# Fitting a minibinder to a helical face of a MarR regulator

How do you bind a surface where small hydrophobic patches sit among charges of both signs? You have to cover the nonpolar parts while giving partners to any polar groups you cut off from water. That is the problem on this mostly helical site of a MarR family winged helix-turn-helix transcriptional regulator from an unclassified Nitrospirillum. All structures and changes in binding here are computed, not measured.

Target sequence: MDEPAPASAPTAPALDEGPREGQSDRWGWDYCTNTAVRRAARRLGQLYGDISAPAGLMPTQHTLLTHLKLAAAASDPAAGTLQNLAAAMVMDLSALGHTLKPLVRDGYVELVPDARDRRVKRARLTEKGEAKQAEGQALWHVAQSRFDALFGAEESAALRRALAIVASEEFAEAFKRGE

Starting binder, 67 residues: MSFFSSVSPEESNRLMQEAADYLERQAEAGKREEAAEELRLAIRSRERDGRDDHAEILREALQRIES

Predicted starting complex, target first:
């Protein structure tokens, strides 16, 4: 048959395609969760990054601005410390520092000493940073809406819940113990 | 020159329009104040960066939300 069959409302055949015999032999990602996640992360970084480009923000930078917005609203006084930000981002402090540096240079973020222990540093949004976070969030809606339309909104939420388990401290501790 | 600075001016405007359209739909779905505040902040950022073309796109959506 030379004519394609009418597509269902979801148009991406890959959304309905699980691993099949022969397919896994070609790519290998259906055997290794780590490989599958890393391939997906690279793809999503490209796709979301292209959409956020008008803001001049990389996705990690926008995520950090968003965490700082949330930390400002949090009741936990430690939420804005660099140590807690690094933990929330699953980054070491060096990687966090590299992400923060251009945001501080451009006036979106300020670093301040903690009022109770001046050796502890905190990050917070400036007024300029609050506006920049909102701009990035506006563009982020485009990326997330496209993802949800292709993947399915409920499936997208389930994927995020599953990934949150893997990113958790509890999972990492159990993994190390062999449980 | 960063990897992301290669986005064409036309694509940049289209993305900003899609963001504005999303926020307008959120306002129509009962999140009017949240959408308006996000637009106001984003407009301020775009004006601060000298992108009056982006700011106008966002401002038109804000006007429709508030009308």
């Amino acid at each position: 048959m030379d004519e394609p069959a009418p597509a269902s409302a979801p148009t991406a055949p890959a959304l309905d395609e699980g691993p099949r015999e022969g397919q896994s032999d070609r790519w290998g990602w259906d055997y290794c969760t780590n490989t599958a996640v890393r391939r997906a992360a690279r793809r999503l970084g490209q796709l979301y990054g292209d959409i956020s480009a008008p803001a001049g923000l990389m996705p990690t930078q926008h995520t950090l601005l968003t965490h700082l917005k949330l930390a400002a609203a949090a009741s936990d006084p430690a939420a804005g410390t660099l140590q807690n930000l690094a933990a929330a981002m699953v980054m070491d402090l060096s990687a966090l520092g590299h992400t923060l540096k251009p945001l501080v240079r451009d006036g979106y973020v300020e670093l301040v000493p903690d009022a109770r222990d001046r050796r502890v540093k905190r990050a917070r949004l400036t007024e300029k940073g609050e506006a920049k976070q909102a701009e990035g969030q506006a563009l982020w809606h485009v990326a997330q809406s496209r993802f949800d339309a292709l993947f399915g909104a409920e499936e997208s939420a389930a994927l995020r819940r599953a990934l949150a388990i893997v990113a958790s401290e509890e999972f990492a501790e159990a993994f190390k113990r062999g449980e | 020159m960063s990897f992301f600075s290669s986005v064409s001016p036309e694509e940049s405007n289209r993305l900003m329009q899609e963001a504005a359209d999303y926020l307008e739909r959120q306002a129509e779905a009962g999140k009017r104040e949240e959408a308006a505040e996000e637009l106001r902040l984003a407009i301020r950022s775009r004006e601060r960066d000298g992108r009056d073309d982006h700011a106008e796109i966002l401002r038109e959506a804000l006007q429709r939300i508030e009308s």

Each design is built on, and compared with, the best one so far, which I call the template. Mutations always refer to the binder.

## The middle of helix 2

L41G removes a leucine that rests on target A131 and A134. The predicted effect is affinity-neutral, and the template stays. Glycine only grazes those alanines, while binder E38 picks up packing on A134, so the leucine's contribution seems modest or replaceable.

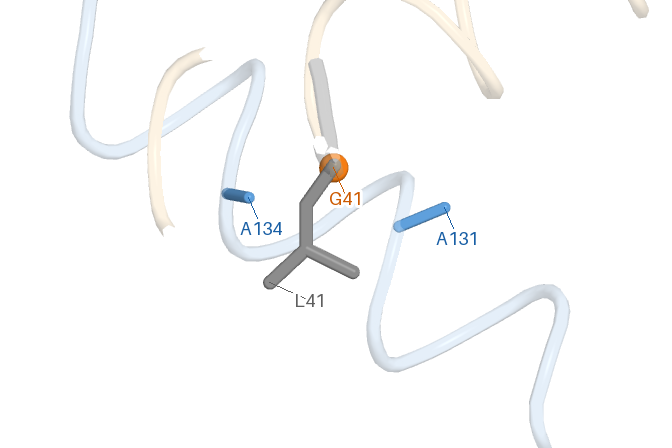
L41G beside target A131 and A134, with the old side chain in gray, the new residue in orange and target residues in blue. Throughout, dashed lines are the polar contacts of just the one model drawn; some don't hold up in repeat predictions, and the text doesn't count them.

R46H replaces an arginine that hydrogen-bonds to the target's P54 backbone and both packs and forms a salt bridge with E135, close to the like-charged K132. For this variant, predicted binding strength shrinks. Histidine keeps only the E135 packing, probably because it is shorter and mostly uncharged. Binder R51 takes up a salt bridge to E135, also near K132, but apparently cannot compensate.

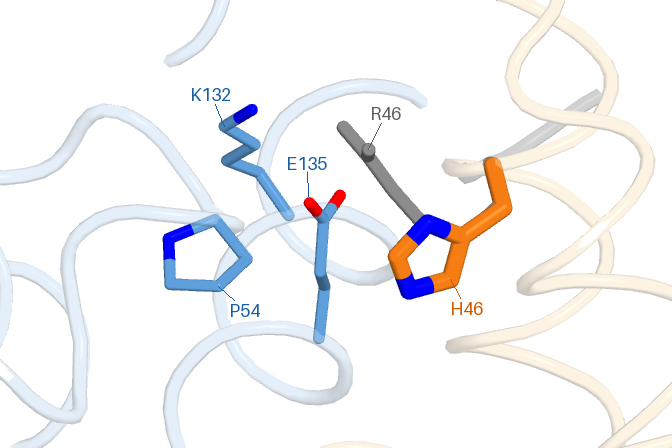
R46H with target P54, K132 and E135.

## Helix 1 and its surroundings

S12A changes a serine lying against target P54. In the model, it behaves as an improved binder and becomes the template. Alanine keeps that contact, and binder V7 gains packing on target D50. A plausible reason is that alanine favors the helix and meets the nonpolar proline ring without burying a hydroxyl.

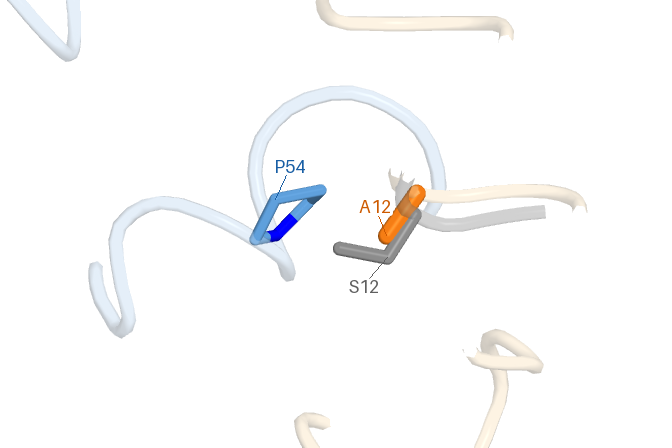
S12A with target P54.

M16W+E18R+L23V+R44F alters packing on target L139 (from M16) and H141 (from L23), plus salt bridges to R146 (from E18) and E127 (from R44, on helix 2). The computed verdict is greatly worsened binding. W16 spreads over target P54, E135 and L139, V23 shifts to A138, and F44 only brushes A131. R18 still lies on target V142 but brings a positive charge up to R146. Elsewhere, binder V7 leaves D50 and A53, Y22 reaches S145, and R48 nears the like-charged K128. Trading salt bridges for repulsion likely hurts, though no mutation is isolated.

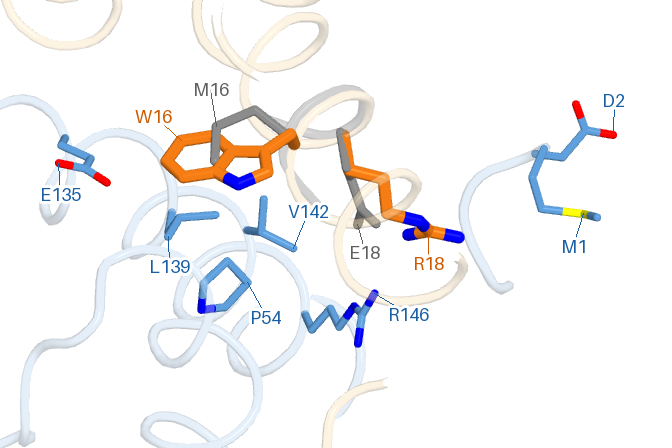
M16W and E18R with target P54, E135, L139, V142 and R146.

## The N-terminal loop and both contact helices

F3L+S6R+A19Y+R46L involves loop residues F3, on target L57 and M58, and S6, which skims D50. It also changes A19, seated on target A138, and R46, with its links to P54 and E135. Modelling suggests much poorer binding. No reliable bound arrangement emerges, so new contacts are unknown. Crowding at position 19 and loss of the arginine are both plausible causes.

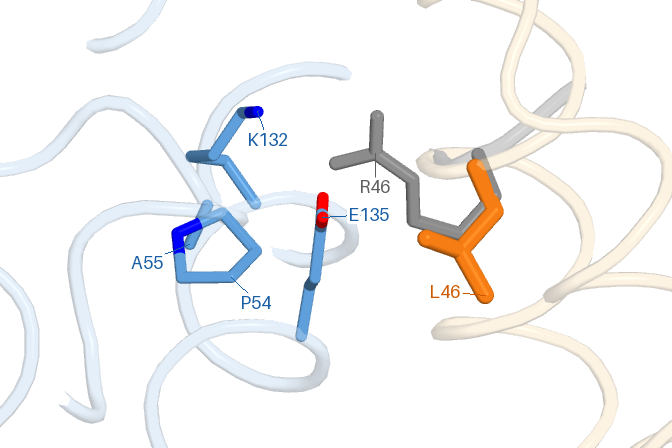
R46L with target P54, A55, K132 and E135.

In F3Y+F4I+L41A+D49A, the old side chains meet target L57 and M58 (F3), G56 (F4), and A131 and A134 (L41), while D49 forms a salt bridge with K132 near the like-charged E135. If tested, this design is expected to come out far behind the template. The model cannot place it with confidence. Losing the K132 pairing may matter, but its share is unknown.

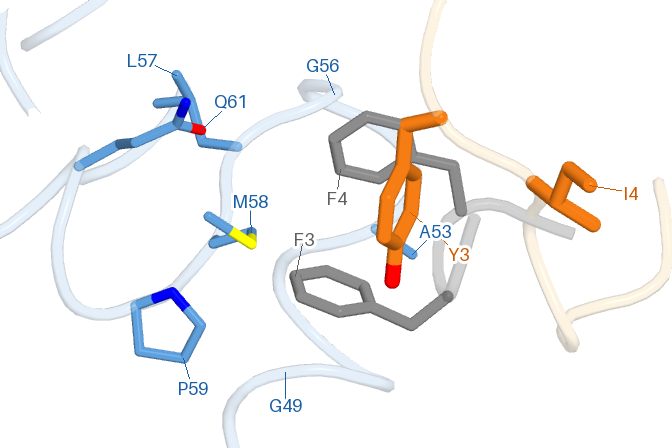
F3Y and F4I, laid onto the earlier design's pose, with target G56, L57 and M58.

F4P+R32K+R44K+D52E changes F4, on target G56, and R44, paired with E127, along with R32 in helix 2 and D52 in helix 3, neither of which holds a lasting target contact. The prediction is affinity-neutral, so the template is kept. P4 lets go of the target, K32 and E52 stay uninvolved, and K44 preserves the salt bridge while adding packing on target A131. Conserving every charge probably helps make the set tolerable.

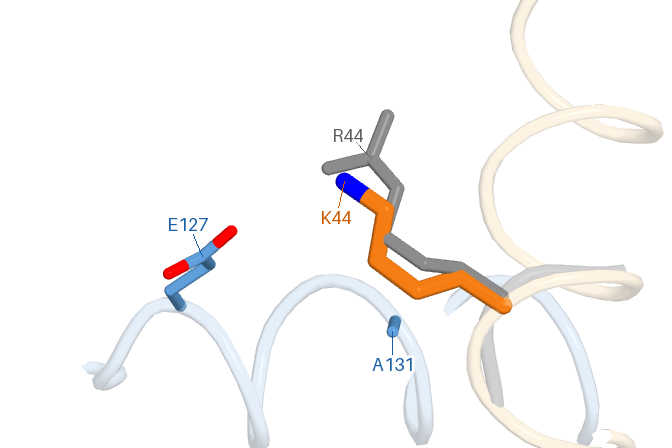
R44K with target E127 and A131.

F3I+E18V+Y22N+R44H replaces the residues touching target L57 and M58 (F3), V142 and R146 (E18), H141 (Y22) and E127 (R44). Predicted binding strength shrinks sharply, and no trustworthy complex is found. Valine cannot pair with an arginine, histidine is a weak partner for glutamate, and asparagine lacks tyrosine's broad ring, so several losses may add up.

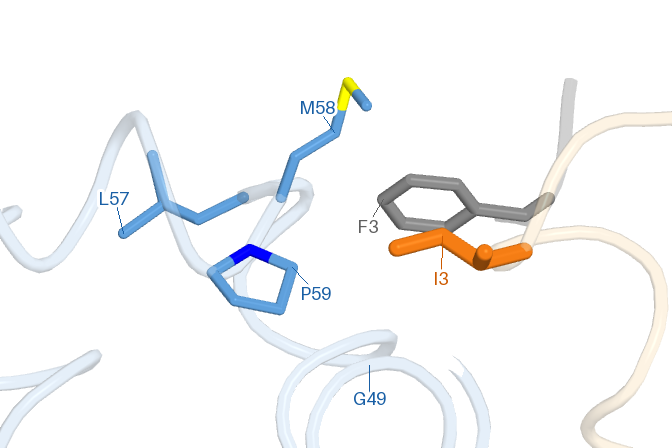
F3I with target G49, L57, M58 and P59.

## Along the target helix from E127 to H141

E38I swaps out a helix 2 glutamate that packs on target Q137 and hydrogen-bonds to Q137, H141 and the A138 backbone. The variant behaves as a compromised binder in the model. Isoleucine only leans on target A134. Its side chain cannot form hydrogen bonds, and nonpolar contact seems a poor substitute here.

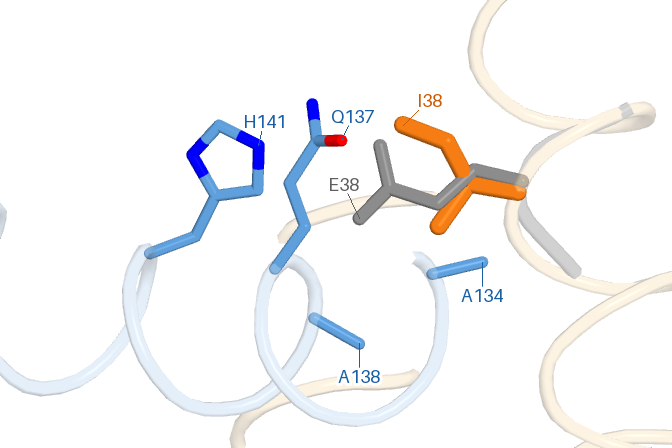
E38I with target A134, Q137, A138 and H141.

F3M+M16Y+E38W+R46H changes the packing of F3 on target L57 and M58 and of M16 on L139, together with the polar networks of E38 around Q137 and R46 around E135. The predicted verdict is much worse binding, with no dependable docking geometry. R46H is already unfavorable alone, and tryptophan cannot mimic a carboxylate, so both are suspects, though the other mutations may contribute.

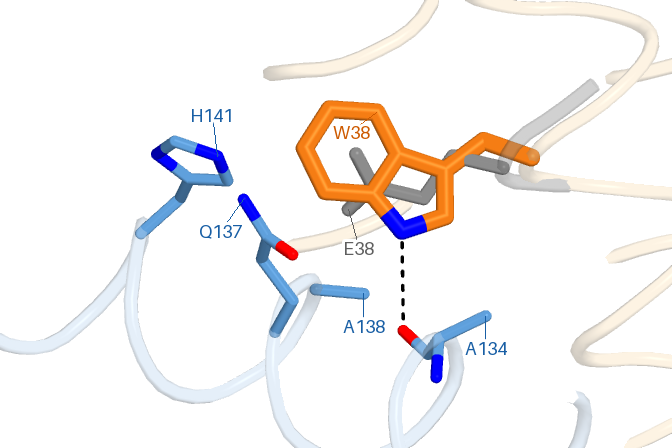
E38W with target A134, Q137, A138 and H141.

M16I+Q26M+R44K+R48Y involves M16, on target L139, and Q26, a helix 1 residue without a stable target contact. On helix 2, R44 pairs with target E127 and R48 lies against K128. The calculation suggests better binding, and this design becomes the template. I16 now sits on target P54, M26 lightly touches H141, K44 keeps the E127 salt bridge and adds A131, and Y48 covers K128 and A131. Tyrosine may suit the lysine's hydrocarbon stem without bringing another positive charge, but the credit belongs to the whole set.

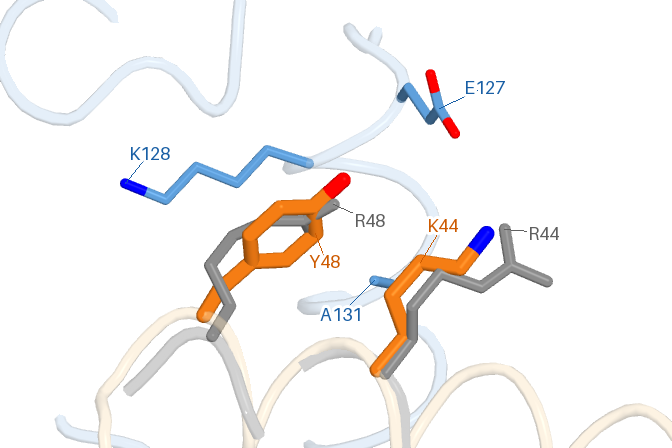
R48Y and R44K with target E127, K128 and A131.

E38P replaces the glutamate bonded to target Q137, H141 and the A138 backbone. If tested, it should fall far behind the template, according to the prediction. Proline makes only glancing contact with target A134. It gives up the same hydrogen bonds as isoleucine and probably also distorts helix 2, which would explain the larger penalty.

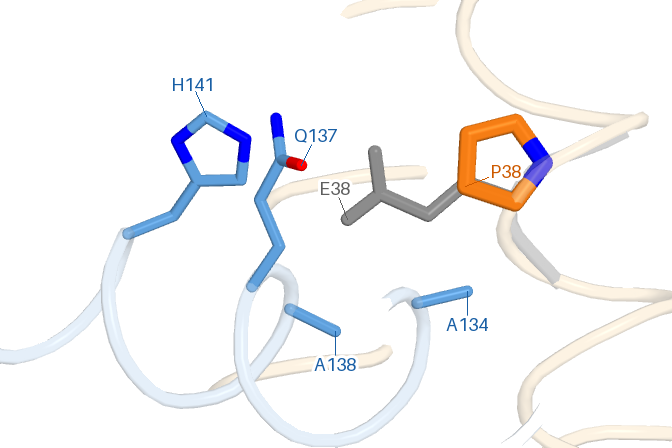
E38P with target A134, Q137, A138 and H141.

L41I exchanges the leucine on target A131 and A134 for its isomer. The predicted effect is strongly affinity-reducing. Isoleucine touches the same alanines, so the contacts do not explain it. Since glycine is tolerated on the starting template, my guess is that branching next to the backbone fits badly in this close approach between helices.

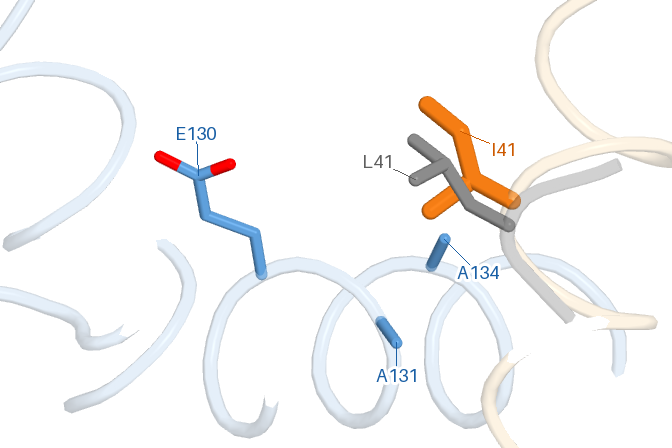
L41I with target E130, A131 and A134.

## The loop and the hydrophobic center

F3Y adds a hydroxyl to a loop residue that has no persistent target contact in the current template. Predicted binding strength holds about level, and the template stays. Tyrosine finds no stable partner either, which probably explains the indifference.

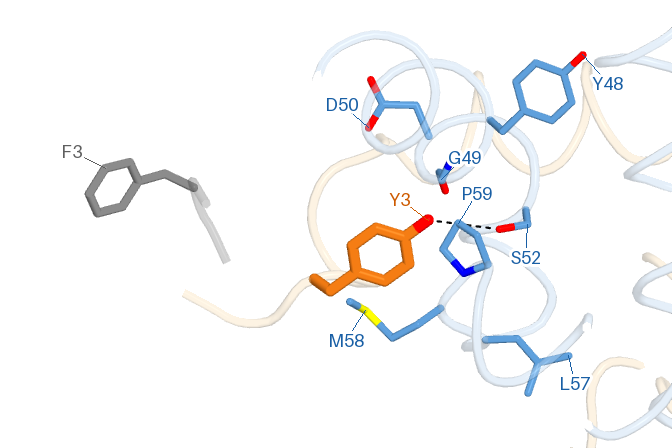
F3Y, with the old binder laid onto the new pose, and target residues including G49, L57, M58 and P59.

L15V+E18F+A19E+A42M changes residues resting on target I51 and P54 (L15), V142 (E18, also paired with R146), A138 and L139 (A19), and E135 (A42). The variant is modelled as a severely compromised binder, with no convincing placement on the target. Shortening the leucine, removing a salt bridge and putting larger side chains where alanines fit could each contribute.

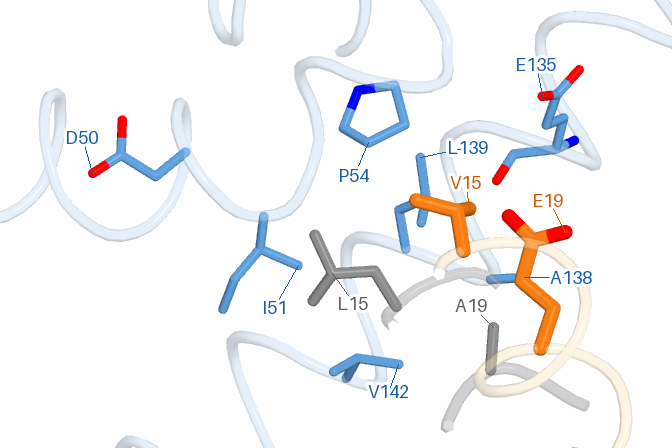
L15V and A19E with target I51, P54, A138 and L139.

## The interface as a whole

The best design carries S12A+M16I+Q26M+R44K+R48Y. It is predicted to bind better than the start, and its interface is modelled with confidence.

Final binder: MSFFSSVSPEEANRLIQEAADYLERMAEAGKREEAAEELRLAIKSREYDGRDDHAEILREALQRIES

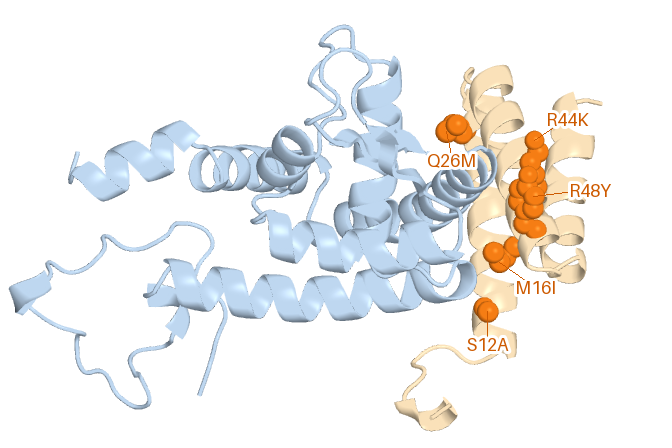
The final complex, with the target in pale blue, the binder in pale orange and side chains that differ from the start as orange spheres.

On helix 1, the predictions favor nonpolar side chains around target I51 and P54: binder A12, L15 and I16, with only A12 shown to help by itself. Further along, the favored design keeps a small A19 against target A138 and L139, an acidic E18 opposite R146, and an aromatic Y22 on H141. The evidence for keeping those comes only from combined mutations.

On helix 2, the clearest predicted preferences are glutamate at 38 for target Q137, H141 and the A138 backbone, and arginine at 46 for E135 and the P54 backbone. Around them, binder S45 hydrogen-bonds to target E135, K44 and D49 complement target E127 and K132, and Y48 covers target K128.

The predictions argue against isoleucine or proline at 38, histidine at 46 and isoleucine at 41. More tentatively, they discourage a positive charge facing target R146 and bulk at binder positions 19 and 42. Loop positions 3 and 4 look more forgiving, provided the helices keep their close fit and their polar partners.